The target was phosphoribosylaminoimidazole-succinocarboxamide synthase from Lactobacillaceae.

Target sequence: MTTLVTSGKTKELYTTDDSSVLRVHYTDHTTAGDGLRNELIENKGAVNNEISSMIFTYLNENGVDTHFIERVNETDQLNKKVEMIPLEVVIRNFAAGHFQKRFGTDYLQTLKEPVVEFFYKDNDLHDPIVTKSDAIGLDLIEADKLTQLEANGLKVNQILKGLFDKMNVTLVDFKLEFGINENGEIILADEISPDSCRLLDKDTNESLDKDVFRKEAGDMMPGYLEILHRLRAAI

Starting minibinder sequence: SEEERQRRARKGLQLYVDDIKERNLSSFDKGHMAEFITVLSEEDLRDFLAEARRAEAATEHENERKFMRIMRELIEKELARRRQ

All structures and outcomes reported here were predicted computationally and have not been verified by measurement.

The first mutant changed binder Tyr16 to Arg in helix 1 and Lys30 to Ser in helix 2. Tyr16 had rested against target Lys101, while Lys30 had touched target His126 and hydrogen-bonded through its backbone to target Asp34. Judged against the starting design, which served as the baseline, the mutant's predicted hold on the target was looser. It could not be placed reliably on the target, leaving the role of each substitution unclear.

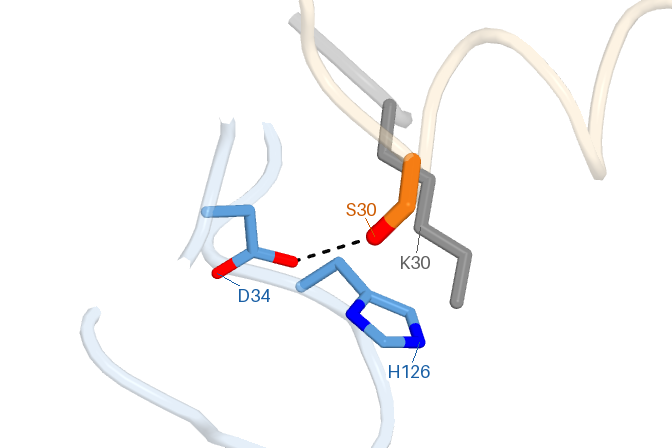
Binder Lys30 to Ser beside target Asp34 and His126, with the old side chain in gray, the new one in orange and target residues in blue. Here and below, any dashes link polar atoms that lie close in one sampled model; only those that persist from model to model count as bonds in the text.

Binder Asp19 to Glu, in helix 1, was paired with Phe28 to Arg, in the loop that follows. Asp19 had formed a salt bridge with target Lys101, and Phe28 had lain against target Gly33 and Asp34. The pair was predicted to render the binder far less potent at binding the target. No dependable binding mode emerged. A longer acid might have misaligned the salt bridge, or a charge might have been unwelcome in place of the nonpolar ring.

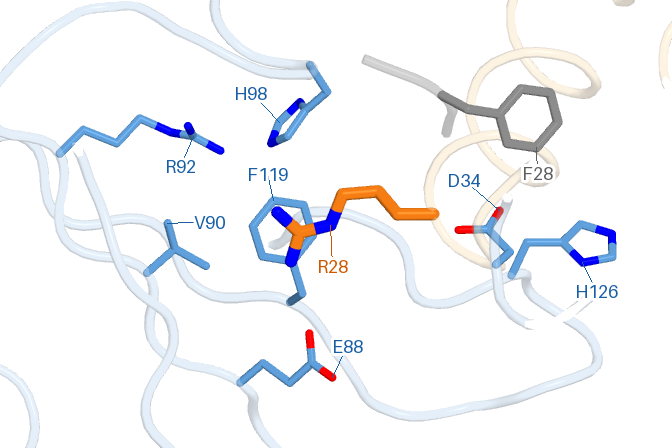
Binder Phe28 to Arg, overlaid on the earlier pose, near target Asp34, Glu88, His98 and Phe119.

Binder Phe28 to Tyr, made alone, added a hydroxyl to the ring that met target Gly33 and Asp34. All told, this mutant was expected to bind much more weakly than the baseline. Its position on the target was uncertain, but the site may have lacked room or a hydrogen-bonding partner for the hydroxyl.

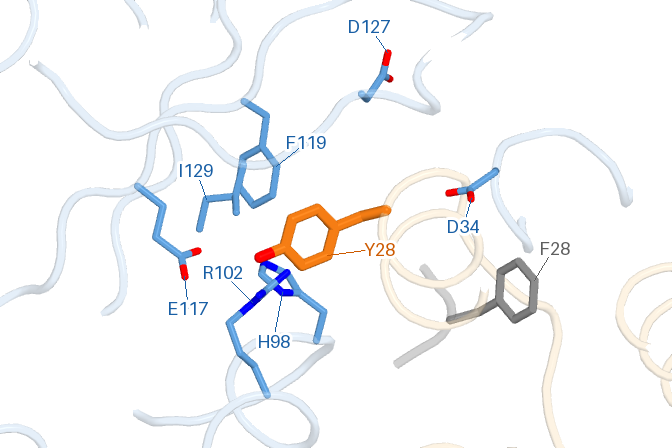
Binder Phe28 to Tyr, overlaid on the earlier pose, near target Asp34, His98, Phe119 and Asp127.

The next mutant combined binder Ala34 to Leu in helix 2 with Phe67 to Ala in helix 4. Ala34 had made no consistent contact, whereas Phe67 had leaned on target Gly33, Leu36 and Arg37. Relative to the baseline, the modelled hold was firmer, and both substitutions were carried forward. Binder Leu34 only grazed target His126, as Ala67 did target Leu36. Elsewhere, binder Leu15 reached target Lys101, Asn24 reached target Lys215, and Ser27 switched its hydrogen bond from the backbone of target Gly97 to target Lys101. Packing was lost between binder Leu25 and target Arg214, and between binder Phe28 and target Asp34. The benefit may have come from this resettling of the interface, although neither substitution could be credited alone.

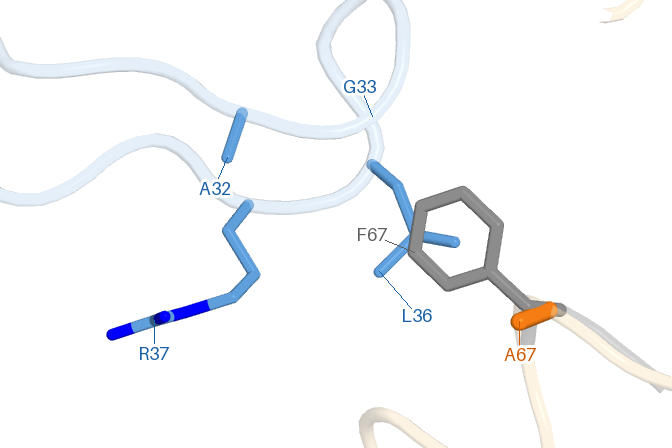
Binder Phe67 to Ala beside target Ala32, Gly33, Leu36 and Arg37.

Binder Asp19 to Thr replaced the helix 1 acid that paired with target Lys101. In the prediction, this left the binder far less potent at binding than the new baseline. No well-defined complex was obtained. Because neutral threonine cannot form a salt bridge, the result suggested that the charge pair helped to anchor helix 1.

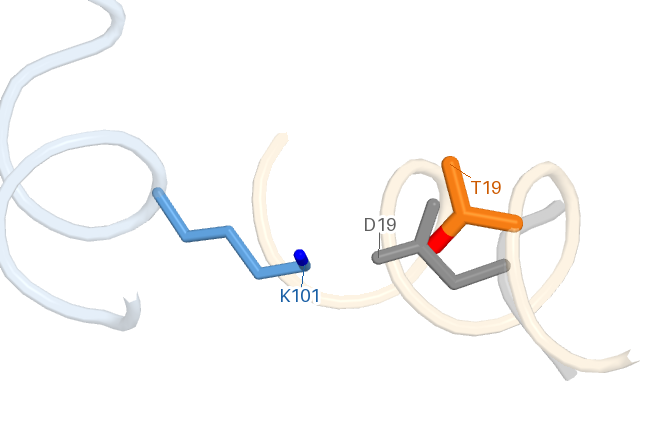
Binder Asp19 to Thr, overlaid on the earlier pose, near target Lys101.

Binder Ser27 to Gln was tested with Ala67 to Ile. In the loop, Ser27 had touched target Gly97 and hydrogen-bonded to target Lys101; in helix 4, Ala67 had just reached target Leu36. Overall, the mutant was computed to bind much more weakly. Its contacts could not be assigned. Both side chains had grown, so crowding at either site was plausible.

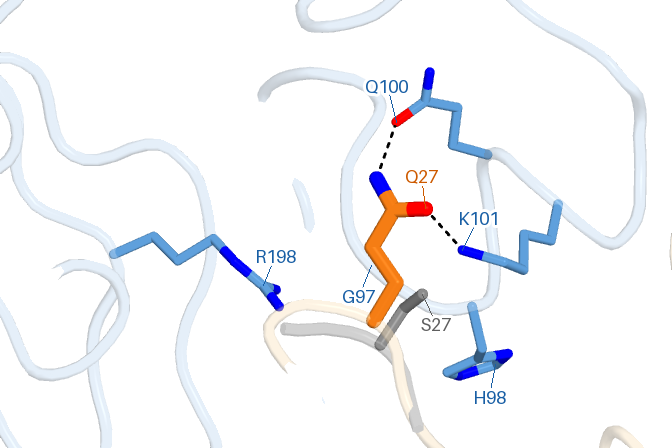
Binder Ser27 to Gln beside target Gly97, His98, Lys101 and Arg198.

Binder Phe28 to His exchanged the loop ring resting on target Gly33 for a smaller, polar one. Compared with the baseline, the predicted hold was far looser. The mutant had no reliable placement, but the result implied that an aromatic ring was not sufficient and that its size or nonpolar character also mattered.

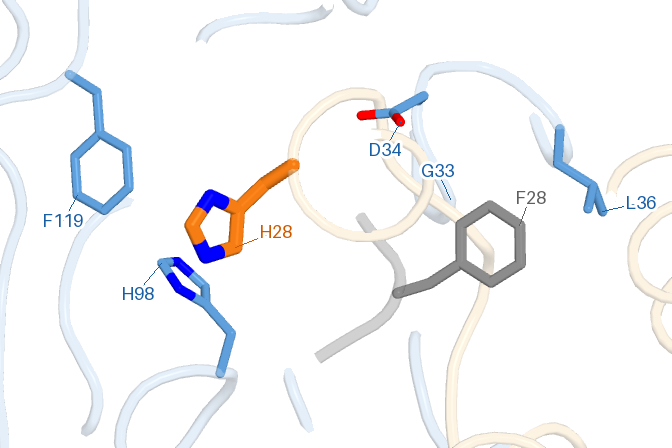
Binder Phe28 to His, overlaid on the earlier pose, near target Gly33, Asp34 and Leu36.

Binder Phe28 to Leu was combined with His32 to Glu in helix 2. Phe28 had contacted target Gly33, and His32 had sat against target His98, Lys101 and Arg102. Together, the substitutions were predicted to make the binder much less potent at binding. The bound arrangement was unresolved. Although an acid might seem suited to those basic neighbors, any benefit may have been outweighed by the loss of one or both rings.

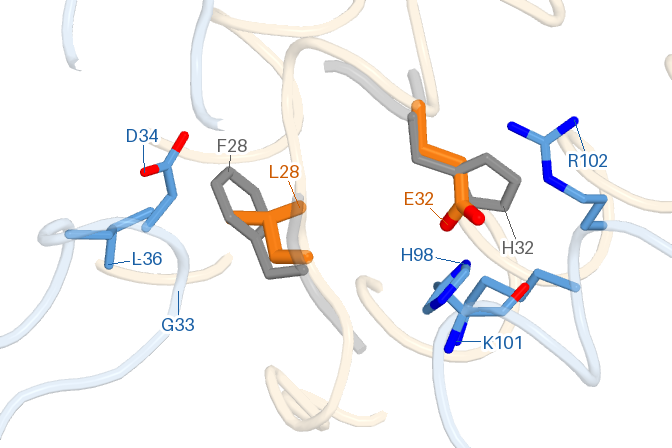
Binder His32 to Glu and Phe28 to Leu among target Gly33, Leu36, His98, Lys101 and Arg102.

Binder Asn63 to Leu altered a helix 4 residue that had touched target Leu36 and Arg37 and hydrogen-bonded to target Glu216. On balance, the mutant was expected to bind more strongly, and it became the baseline. Leu63 gave up the hydrogen bond but kept the packing. Binder Leu25 now also met target Gly33, and binder Phe36 met target Lys101 and Arg102. A nonpolar side chain probably made a better match for target Leu36 and the hydrocarbon stem of Arg37.

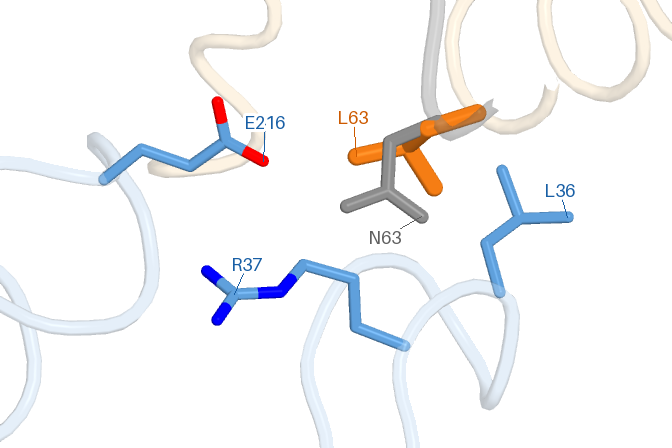
Binder Asn63 to Leu beside target Leu36, Arg37 and Glu216.

Binder Asn24 to Glu, in the loop, accompanied Ile70 to Leu, in helix 4. Asn24 had lain against target Lys215, and Ile70 against target Leu36. Set against the baseline, the computed hold was much looser. Without a trustworthy bound structure, a misplaced negative charge could not be distinguished from a poorer nonpolar fit as the cause.

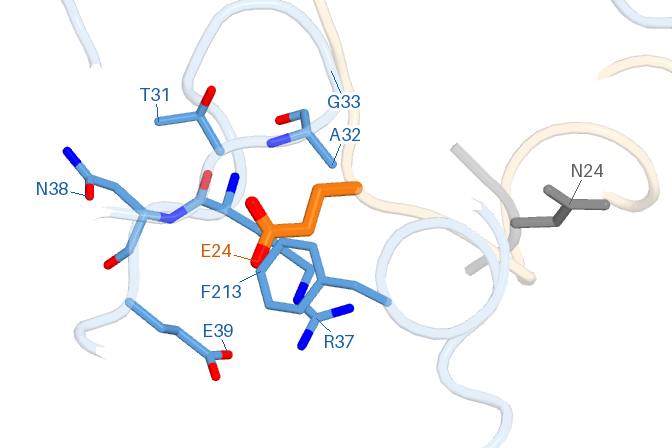
Binder Asn24 to Glu, overlaid on the earlier pose, near target Ala32, Arg37, Glu39 and Phe213.

Another mutant carried binder Leu25 to Phe and Lys30 to Tyr. In the loop, Leu25 had nestled against target Ala32, Gly33 and Arg37 and shared a backbone hydrogen bond with target Arg214; Lys30 had touched target His126. As modelled, the pair rendered the binder far less potent at binding. Phe25 kept the backbone bond but packed against target Leu36 instead, and Tyr30 contacted target Asp34 and His126. Binder His61 gained a hydrogen bond to target Glu216, but binder Arg23 stopped packing against that residue, and Ile70 left target Leu36. One or both bulky rings may have displaced neighboring contacts.

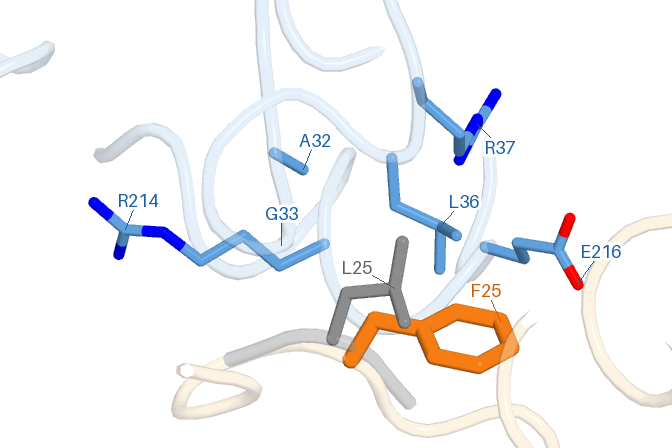
Binder Leu25 to Phe among target Ala32, Gly33, Leu36, Arg37 and Arg214.

Binder Phe28 to Leu was then examined alone, with the baseline ring lying against target Gly33 and Leu36. All told, the mutant was predicted to bind much more weakly. Leu28 touched the same residues, so the contacts did not explain the difference. Taken with the Tyr and His mutants, the result suggested a need for a broad, flat and wholly nonpolar side chain.

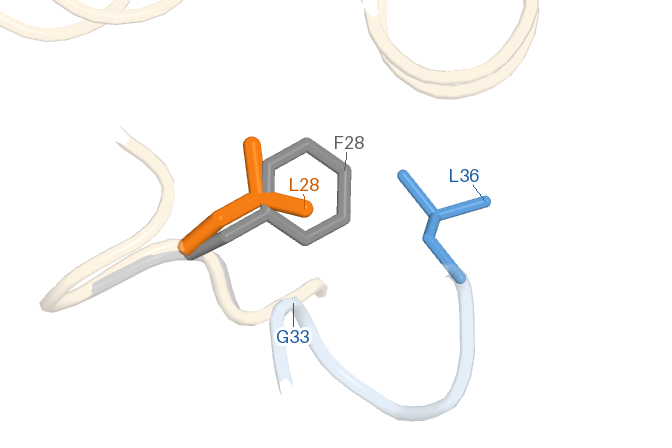
Binder Phe28 to Leu beside target Gly33 and Leu36.

Binder Arg23 to Lys preserved the charge of a loop residue that had both packed against and formed a salt bridge with target Glu216. Judged against the baseline, the expected hold was looser. Lys23 only brushed target Arg214, Lys215 and Glu216. Binder Leu25 also lost contact with target Ala32, as did binder Phe28 and Ile70 with target Leu36. The longer reach and flat guanidinium group of arginine probably secured the loop in a way that charge alone could not.

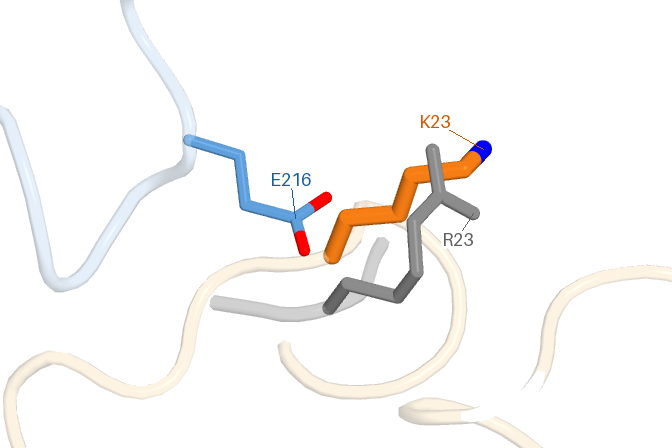
Binder Arg23 to Lys beside target Glu216.

Binder Asp29 to Lys reversed the charge of a loop residue that had sat close to another acid, target Asp34. The substitution was predicted to render the binder far more potent at binding, and it was retained in the baseline. Lys29 lay along target Asp34 and formed salt bridges with target Glu88 and Asp127. Binder Tyr16 gained packing and a hydrogen bond with target His98, and Ser26 gained a hydrogen bond to target Arg198. Turning repulsion into attraction at this acidic patch was the likely cause.

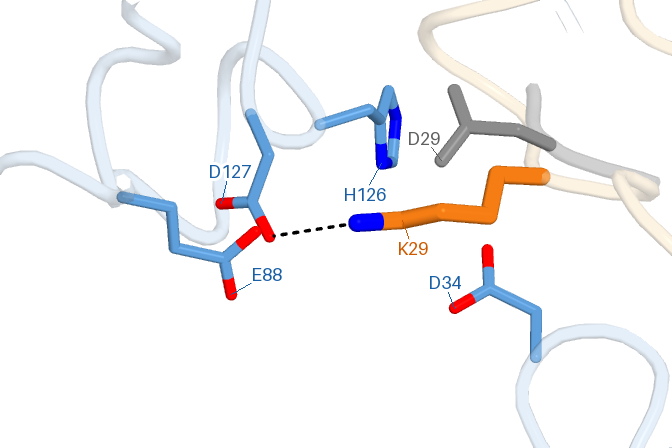
Binder Asp29 to Lys among target Asp34, Glu88, His126 and Asp127.

Binder Gly12 to Gln added a side chain where helix 1 had scarcely reached target Lys101. Overall, the mutant was computed to bind more weakly than the baseline. Gln12 hydrogen-bonded to the backbone of target Arg102, but binder Tyr16 no longer packed against target His98, and Ser26 lost hydrogen bonds to target Arg198 and Asp211. Accommodating glutamine may have shifted the binder away from more valuable contacts.

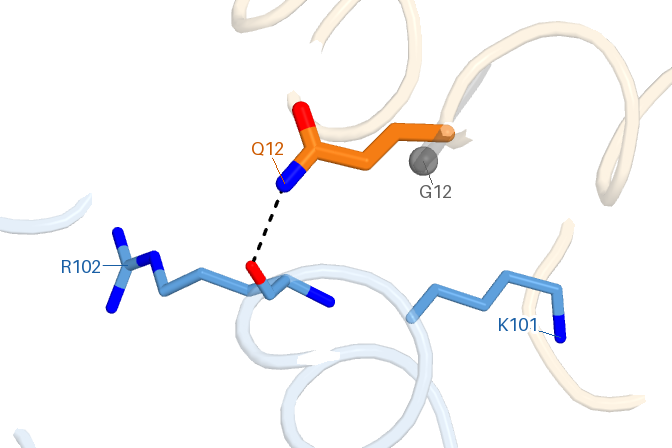
Binder Gly12 to Gln beside target Lys101 and Arg102.

Binder Ser27 to Thr was joined by Phe36 to Ile in helix 2. Ser27 had touched target Gly97 and His98 and hydrogen-bonded to target Lys101, while Phe36 had rested on target His98, Lys101 and Arg102. Relative to the baseline, the modelled hold was far looser. Thr27 kept the hydrogen bond, but Ile36 made no lasting contact. Binder Tyr16 again lost its packing with target His98, and Ser26 its bonds to target Arg198 and Asp211. Removal of the ring was a plausible cause, though threonine could also have contributed.

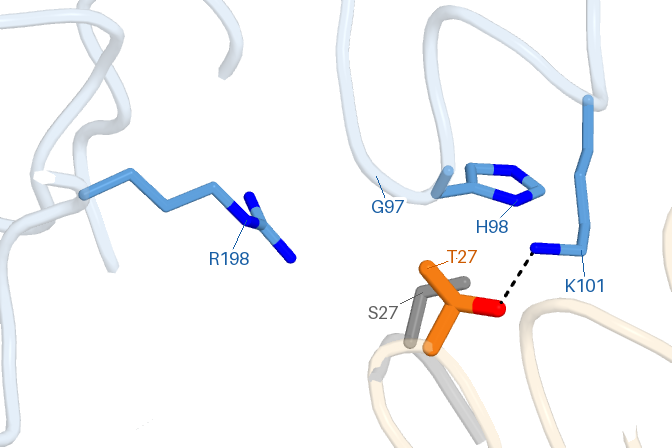
Binder Ser27 to Thr beside target Gly97, His98, Lys101 and Arg198.

Binder Glu35 to Asn changed a helix 2 residue that had formed a salt bridge with target Arg102 and had packed against and hydrogen-bonded to target His98. This was predicted to leave the binder much less potent at binding. Asn35 only skimmed target His98 and Ile129. Binder His32 gained contact with target Phe119, but Tyr16 parted from target His98, and Ser26 lost a hydrogen bond to target Arg198. The shorter, neutral amide presumably lacked the reach and charge to sustain this network.

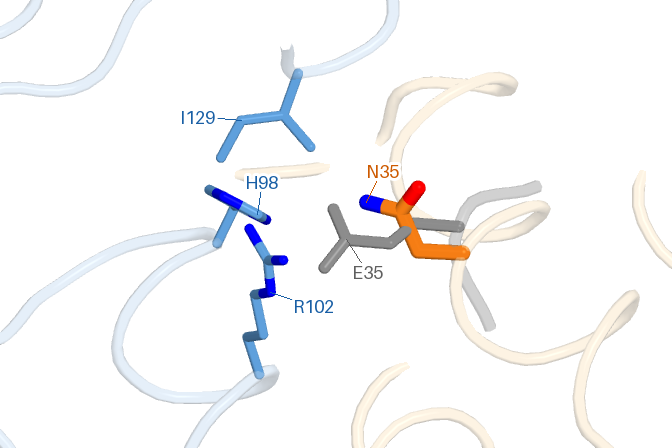
Binder Glu35 to Asn beside target His98, Arg102 and Ile129.

The best design overall carried Asp29 to Lys, Ala34 to Leu, Asn63 to Leu and Phe67 to Ala. It was predicted to bind far more strongly than the starting design, with a confidently modelled interface.

Final sequence: SEEERQRRARKGLQLYVDDIKERNLSSFKKGHMLEFITVLSEEDLRDFLAEARRAEAATEHELERKAMRIMRELIEKELARRRQ

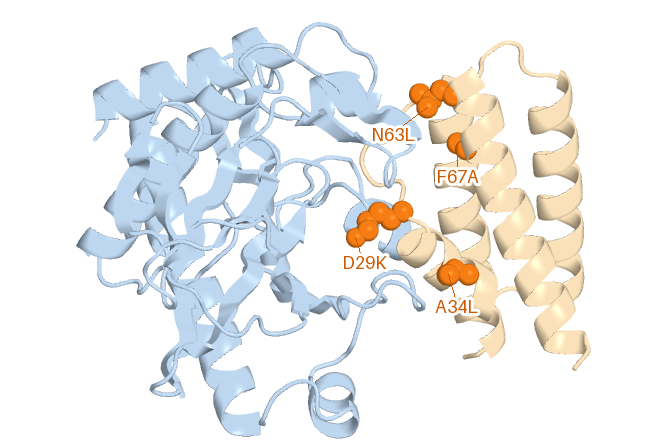
The whole final complex, with the target in pale blue, the binder in pale orange and side chains that differ from the start as orange spheres.

The predictions favored an interface carried by the binder loop from Arg23 to Lys29, supported by the helices. In that loop, they preferred lysine at position 29, facing target Asp34, Glu88 and Asp127; phenylalanine at 28, against target Gly33 and Leu36; and arginine at 23, paired with target Glu216. On the helices, they favored the acids Asp19 and Glu35 opposite target Lys101 and Arg102, nonpolar Leu63 against target Leu36 and Arg37, and Leu34 with Ala67 as a pair. Binder Tyr16, Leu25, Ser27 and Phe36 appeared worth keeping, although they were changed only in double mutants, as did the hydrogen-bonding Ser26, which was never varied. The predictions disfavored an acid beside the target's acidic patch, neutral replacements for the salt-bridging acids, glutamine in place of Gly12, and even conservative substitutions for Phe28 or Arg23.